Mutating a minibinder against the response regulator RpfG

The starting design was a 65-residue minibinder with alanines spread along its first helix, and it had no reliably predicted way of sitting on its target. That target was the cyclic di-GMP phosphodiesterase response regulator RpfG from Clostridia, possibly just one domain of it. All the structures and outcomes here were computed, with the predicted interface as the basis for comparison, and none was measured.

Target sequence: MLWNLTLALFYVLLARDRVTAIHCKNVAKYAAAIGNVLGLSPEEIKEVYIASLLHDVGKIGLPDRLLKTTRKYTRWEKQMVQQHVVIGRNLLASLGFSKAIVDGVYYHHERYDGMGYIKGLIGDQIPLFGRIIAIADTFDALTSKRPYRDPLPVHQAIGILKDSNGQFDPELLKCFLQSVELLRIDVR

Starting binder: MKKKKYSLAIALAIVAAREAKKSGFFKEDLADFIIDAADKYKDEPDRTFTLDEVQKMYEEFLKRR

Here is the predicted structure of the unmutated complex.
């Protein structure tokens, strides 16, 4: 039931923005790996996978011009793009996804140091799935081809994550680094 | 009473979610419909749809299969 709903939404995202959909699929893999090292139950791992797969689903409600631009966003455009977490939360909540999944989507751009969006939550105020997805999302953004940046070698991306100065939950970052070894992610 | 209008992507998401709930599994026809509808209106990004319009589009898509 929930998986069928997830696939329907993922296909809508794929049809709208293939690059974002592929990104979300990668993030789901990394988030599940963090969950496994952290010791989440099988059900919790399923839920963080779903939250990660759909974390950018709210982008389907943004104008094409914002999704396709390669230039630097203005302040106004940044605020509009930030609304994808609100759109995603509202869509998933209306469709009956669990609070954990909805919160993962809504809070995945919060920073552990409190400098993120939409609420500016600090530390463990950020729901667990939001903290997990933040790491997985950033790693894929660094290692995958983007319109505005070439991908980095895994080794360099790991260095950037380690040097983030409070952006990520340090316990979950340790779990991710362990998962890199277990997944045999290329560190070149 | 006015029927609410949505972007195609949001209307597709709602209609596809409803169809997936009804069947109990994700149908290949639903995936094909989503891709076909998105491609059909790719050059009209500002066009809006009611849920009934998108539901009817899906029903007509199934008749052609």
């Amino acid at each position: 039931m929930l998986w069928n709903l997830t696939l329907a939404l993922f296909y809508v995202l794929l049809a709208r923005d293939r690059v974002t959909a592929i990104h979300c699929k990668n993030v789901a893999k990394y988030a599940a790996a963090i969950g496994n090292v952290l010791g989440l139950s099988p059900e919790e791992i399923k839920e963080v996978y779903i939250a990660s797969l759909l974390h950018d689903v709210g982008k389907i409600g943004l104008p094409d011009r914002l999704l396709k631009t390669t230039r630097k966003y203005t302040r106004w455009e940044k605020q509009m793009v930030q609304q994808h977490v609100v759109i995603g939360r509202n869509l998933l909540a209306s469709l009956g996804f669990s609070k954990a999944i909805v919160d993962g989507v809504y809070y995945h751009h919060e920073r552990y140091d409190g400098m993120g969006y939409i609420k500016g939550l600090i530390g463990d105020q950020i729901p667990l799935f939001g903290r997990i997805i933040a790491i997985a999302d950033t790693f894929d953004a660094l290692t995958s081809k983007r319109p505005y940046r070439d991908p980095l070698p895994v080794h360099q991306a790991i260095g950037i994550l380690k040097d983030s100065n409070g952006q990520f939950d340090p316990e979950l970052l340790k779990c991710f680094l362990q998962s890199v070894e277990l997944l045999r992610i290329d560190v070149r | 009473m006015k029927k609410k209008k949505y972007s195609l992507a949001i209307a597709l998401a709602i209609v596809a979610a409803r169809e997936a709930k009804k069947s109990g599994f994700f149908k290949e026809d639903l995936a094909d419909f989503i891709i076909d509808a998105a491609d059909k209106y790719k050059d009209e990004p500002d066009r809006t749809f009611t849920l009934d319009e998108v539901q009817k589009m899906y029903e007509e898509f199934l008749k052609r299969r």

Each step mutated the running best, which at first was the starting design, and was compared with it. Mutations always refer to the binder.

Step 1. A13W put the largest side chain in place of Ala13, a first-helix residue with no dependable contacts. Predicted affinity fell, and the mutation was dropped. Tryptophan offered plenty of nonpolar surface, but the binder still had no settled position.

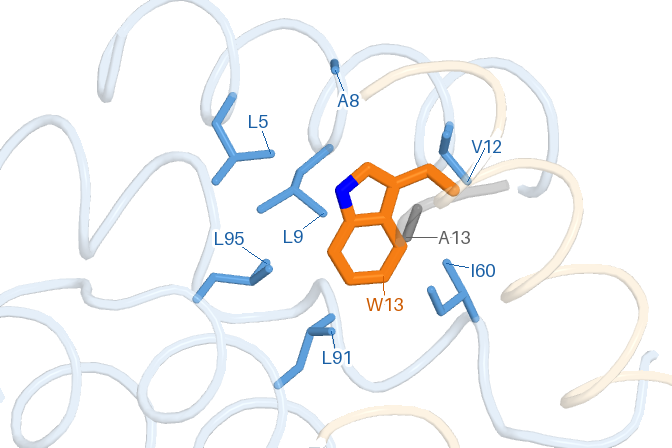
A13W, with the old side chain in gray, the new one in orange and target residues, including Leu9, Val12, Ile60 and Leu95, in blue. Only one of the repeated predictions is pictured each time, with dashes for its possible hydrogen bonds; the text counts only contacts that most of the models share.

Step 2. A17D+A20V placed an acid and a branched hydrophobic residue on the first helix, where neither alanine had a known partner. The pair lowered predicted affinity and was set aside. The placement remained uncertain, and this step could not separate the two effects.

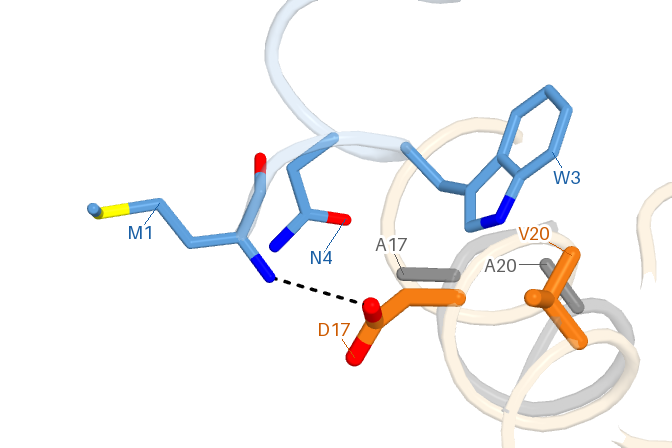
A17D+A20V near the target's Met1, Trp3 and Asn4, with the old binder laid onto the new pose.

Step 3. L12F exchanged a first-helix leucine, also without established contacts, for an aromatic ring. Predicted affinity went down, so Leu12 stayed. The ring kept the position hydrophobic while changing its shape, but no trustworthy interface emerged to explain the loss.

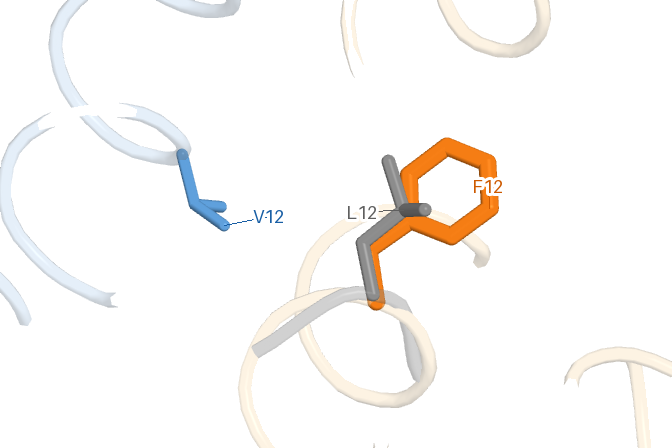
L12F beside the target's Val12.

Step 4. F25L+I34S trimmed Phe25, in the loop after the first helix, and made Ile34 in the second helix small and polar. Neither had a reliable contact beforehand. The result was a fall in predicted affinity. Giving up nonpolar surface may have hurt, though the variant's position was too uncertain to tell.

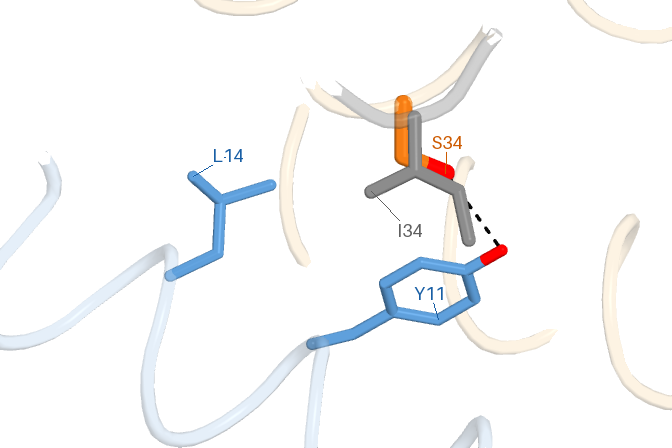
I34S near the target's Tyr11 and Leu14, with the old binder laid onto the new pose.

Step 5. I34M replaced that same unplaced isoleucine with a flexible, unbranched hydrophobic chain. Predicted affinity fell, and the binder remained adrift. Keeping the position nonpolar was not enough to match the starting design, and Ile34 was retained.

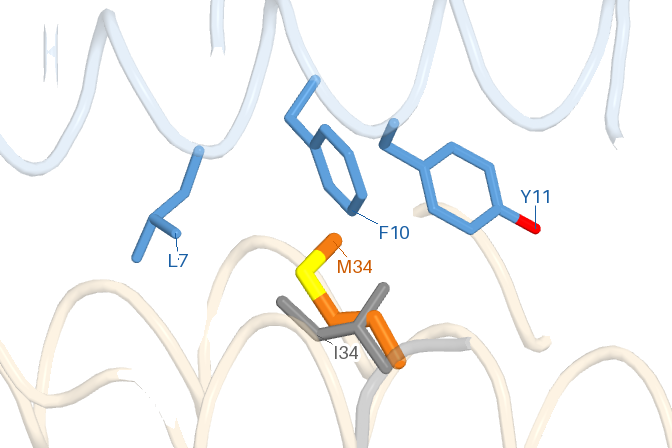
I34M near the target's Leu7, Phe10 and Tyr11, with the old binder laid onto the new pose.

Step 6. A31I added hydrophobic bulk to the second helix at Ala31, which had no defined partner. This brought predicted affinity down. The isoleucine gained no credible contacts, leaving the cause open.

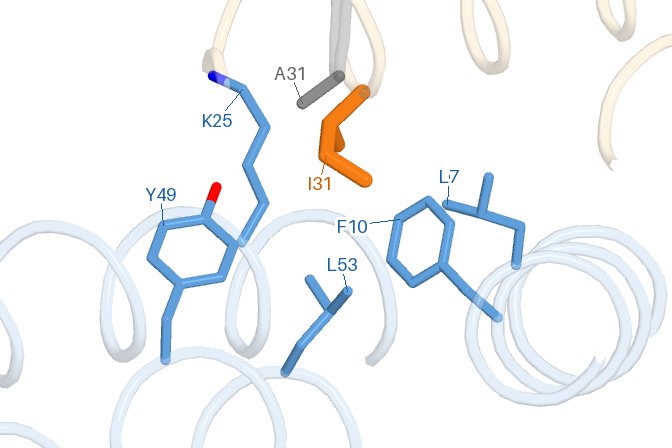
A31I near the target's Leu7, Phe10 and Tyr49, with the old binder laid onto the new pose.

Step 7. A31D tried a negative charge at the same site. Predicted affinity declined, with the pose still unresolved. Both aspartate and isoleucine favor helices less than alanine does, which might have contributed to the two losses.

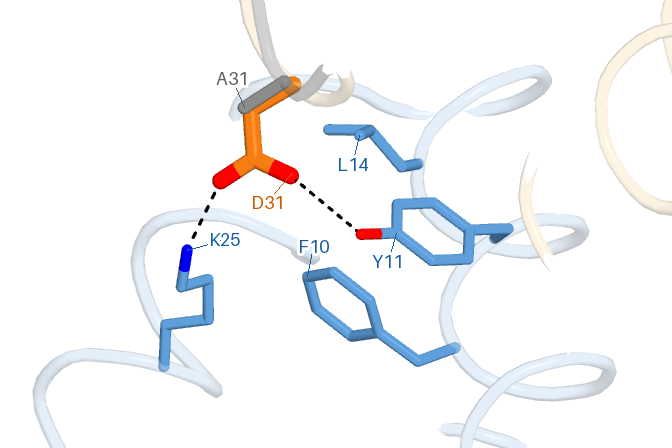
A31D near the target's Phe10, Tyr11 and Lys25, with the old binder laid onto the new pose.

Step 8. A16D introduced an acid in the middle of the first helix, where Ala16 had no assigned contacts. The variant had lower predicted affinity and no dependable placement. The aspartate may have unsettled the helix, but no contacts supported that explanation.

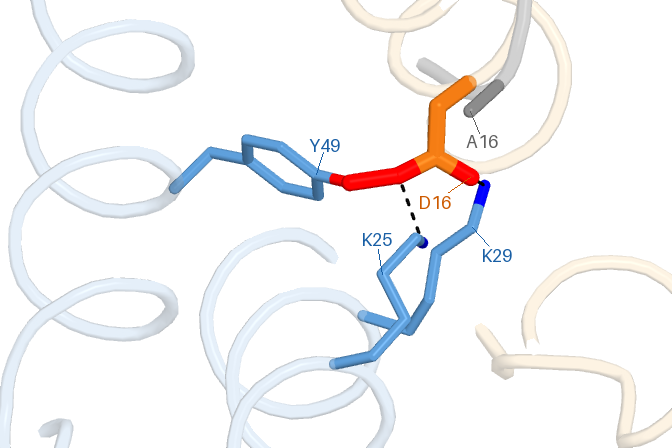
A16D near the target's Lys25, Lys29 and Tyr49, with the old binder laid onto the new pose.

Step 9. I10M+K21P changed both ends of the first helix, at residues with no firm partners. Predicted affinity dropped, and the binder again found no clear site. Proline lacks the backbone hydrogen that helical bonding needs, making it a plausible cause, although the mutations were not separated.

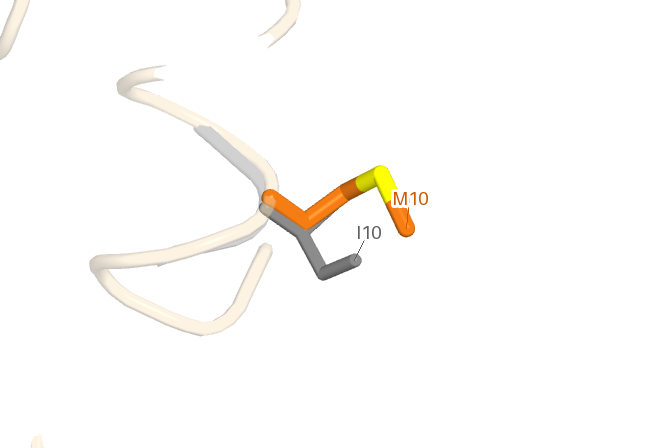
I10M, with the old binder laid onto the new pose and no target residue close enough to draw.

Step 10. A13I+D46E enlarged Ala13 and lengthened an acidic loop residue by one carbon. Neither original residue had a known contact. Down went predicted affinity, and both mutations were discarded. With the pose still in doubt, neither could be singled out.

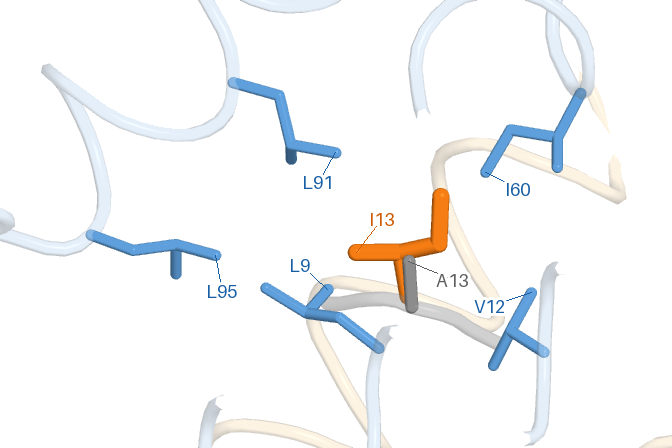
A13I among the target's Leu9, Val12, Ile60, Leu91 and Leu95.

Step 11. A13W+K21M made the first helix more hydrophobic at Ala13 and Lys21, both still without established partners. Predicted affinity fell, and no convincing pose appeared. Every variant that enlarged Ala13 had lost ground, suggesting that this position suited a small side chain.

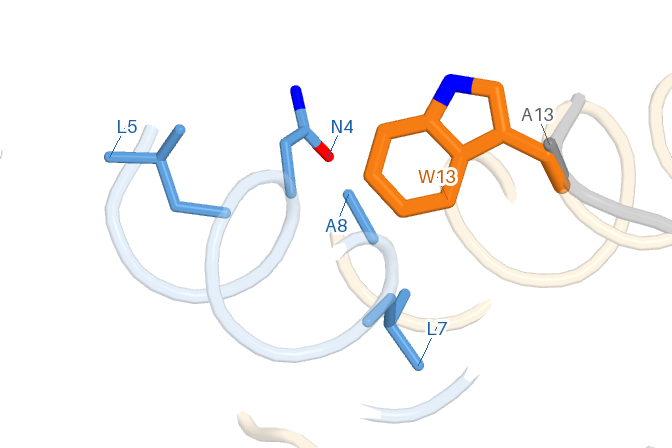
A13W near the target's Asn4, Leu5, Leu7 and Ala8, with the old binder laid onto the new pose.

Step 12. A20V, on its own, added two methyl groups to Ala20, late in the first helix and without a defined contact. Predicted affinity rose sharply, and this became the running best. The binder now had a credible pose, with Val20 against the target's Asn4 and Leu5. The compact branched side chain probably filled a space that alanine left open. The same valine had been present in step 2, so Asp17 appeared to have cancelled its benefit there.

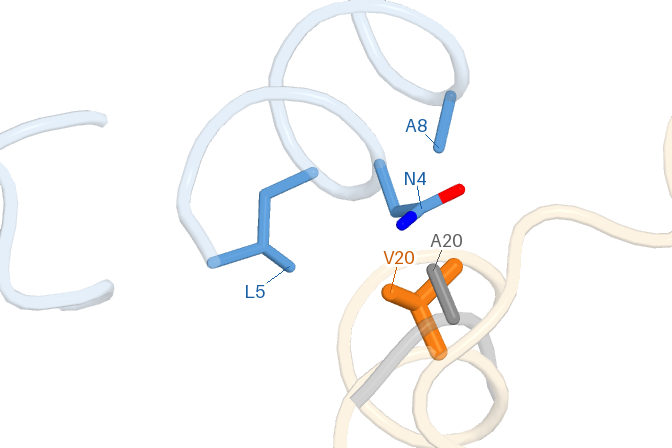
A20V beside the target's Asn4, Leu5 and Ala8.

Step 13. I10M+V20A changed Ile10, which rested against the target's Ile60 and Gly61, and shortened Val20, which met Asn4 and Leu5. Predicted affinity fell steeply, and the running best stood. Met10 retained only Ile60, while Ala20 kept Asn4 but no longer reached Leu5. Given step 12, losing the valine's hydrophobic contact was the likelier cause, though the methionine may have contributed.

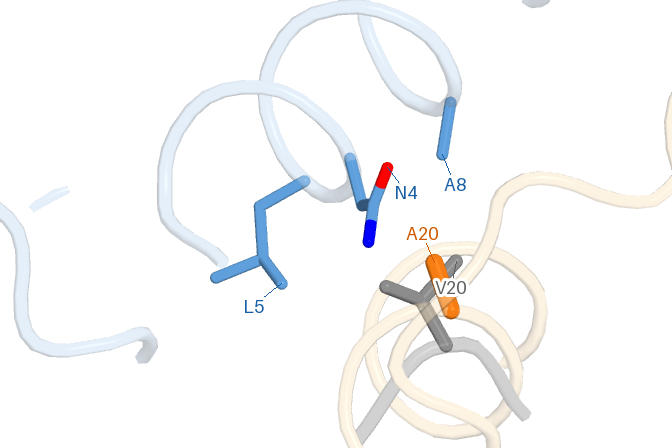
V20A beside the target's Asn4, Leu5 and Ala8.

Step 14. F25E+A38H put an acid at loop residue Phe25, which only grazed the target's Asn4, and a histidine at Ala38, which lay against the target's Ala15 from the second helix. Predicted affinity rose, and both mutations were carried forward. Glu25 remained marginal to the interface. His38 kept the Ala15 contact, formed a hydrogen bond to that residue's backbone and reached the target's Arg16. A ring able both to pack and to hydrogen bond plausibly suited this more polar spot, but neither mutation was tested alone.

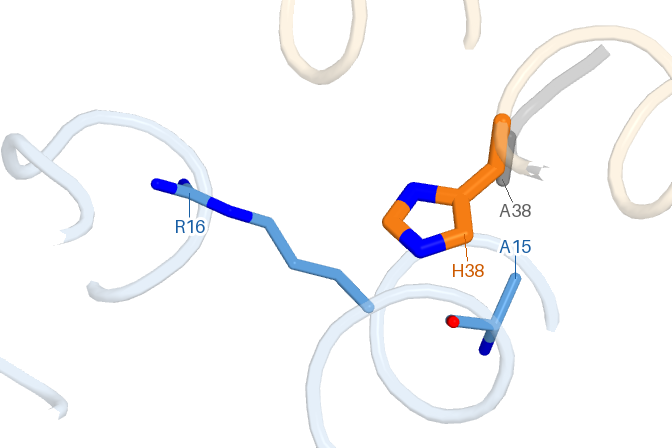
A38H beside the target's Ala15 and Arg16.

Step 15. E25D+I35V removed one carbon from each of two side chains: Glu25, which brushed the target's Asn4, and Ile35, which leaned on the target's Tyr11 from the second helix. A large fall in predicted affinity followed, and the pair was rejected. The binder no longer had a reliable pose at all. Valine may have been too short to support the tyrosine ring, although aspartate could also have altered the loop.

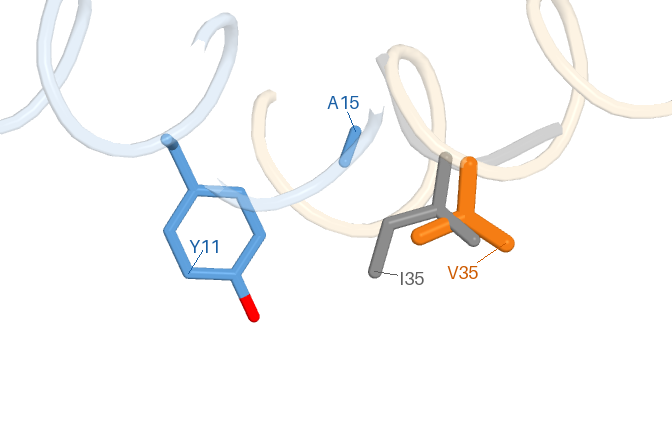
I35V near the target's Tyr11 and Ala15, with the variant laid onto the earlier design's pose.

Step 16. S7R+I10M lengthened Ser7, a loop residue just skimming the target's Ile60, and replaced Ile10, which touched Ile60 and Gly61. Predicted affinity climbed, making this the running best. Arg7 lay against the target's Pro63, while Met10 kept Ile60 and traded Gly61 for Leu91. The longer chains probably covered more nonpolar surface, with arginine contributing through packing, as no salt bridge appeared. Methionine had also featured in two losing pairs and was never tested alone, so the gain belonged to the combination.

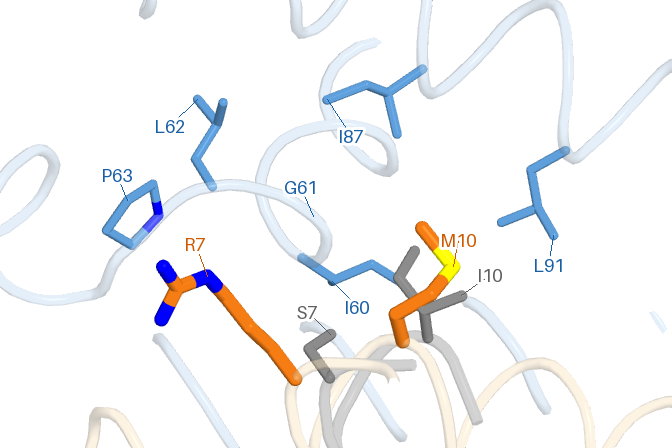
S7R+I10M beside the target's Ile60, Gly61, Pro63 and Leu91.

Step 17. A31K put a long, positively charged side chain at Ala31, which sat against the target's Tyr11. Predicted affinity was essentially unchanged, and the running best was kept. Lys31 still met Tyr11. Elsewhere, the binder's Ala9 gained a contact with the target's Arg16, while the binder's Phe26 lost its backbone hydrogen bond to Asn4. Those changes may have offset each other, and the flexible lysine seemed tolerated without adding anything.

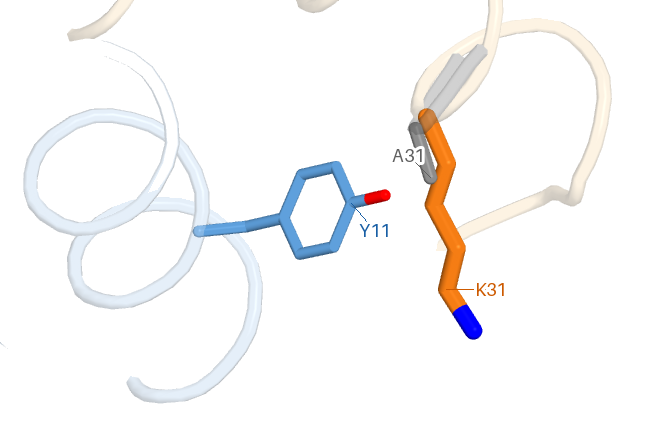
A31K beside the target's Tyr11.

The best design overall came from step 16 and carried S7R+I10M+A20V+F25E+A38H. Its predicted affinity was far above that of the start, and its interface was modelled with confidence.

Final binder: MKKKKYRLAMALAIVAAREVKKSGEFKEDLADFIIDAHDKYKDEPDRTFTLDEVQKMYEEFLKRR

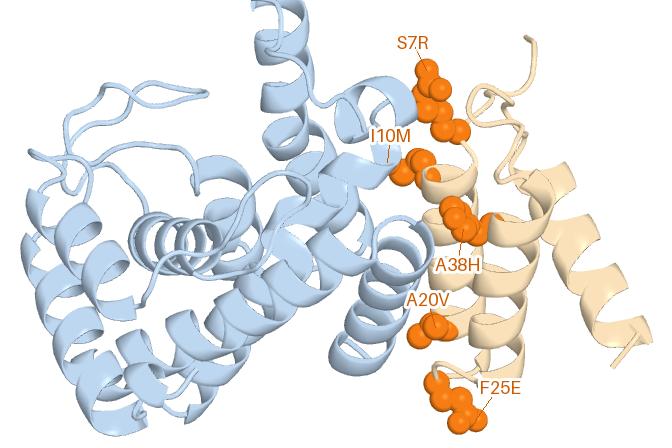
The final complex, with the target in pale blue, the binder in pale orange and side chains that differ from the start as orange spheres.

In these predictions, the target favored close hydrophobic packing with a few polar contacts around it. The clearest preference was for a compact, branched valine at binder position 20, against the target's Asn4 and Leu5. Along the same binder helix, Leu12 and Ala13 met the target's Val12, Ala17 met Leu95, and Lys21 touched Leu5 and Leu95. Near the start of that helix, Ala9 rested on the target's Ile60, and the predictions favored long side chains at positions 7 and 10 together, reaching Pro63, Ile60 and Leu91.

The target's Tyr11 gathered nonpolar side chains from the binder's Phe26, Ala31, Ile34 and Ile35, with Phe26 also covering Leu7 and Ala8. Polar anchoring came from the backbone of the binder's Gly24 and Phe26, hydrogen bonded to the target's Asn4, and from His38, bonded to the backbone of the target's Ala15. That histidine was favored in combination with Glu25.

The predictions argued against returning position 20 to alanine, placing an acid at position 17 beside a target leucine, or shortening positions 25 and 35 together. More tentatively, since those variants never had a reliable pose, they disfavored extra bulk at positions 12 and 13, replacing Ile34, and putting aspartate or proline within the helices.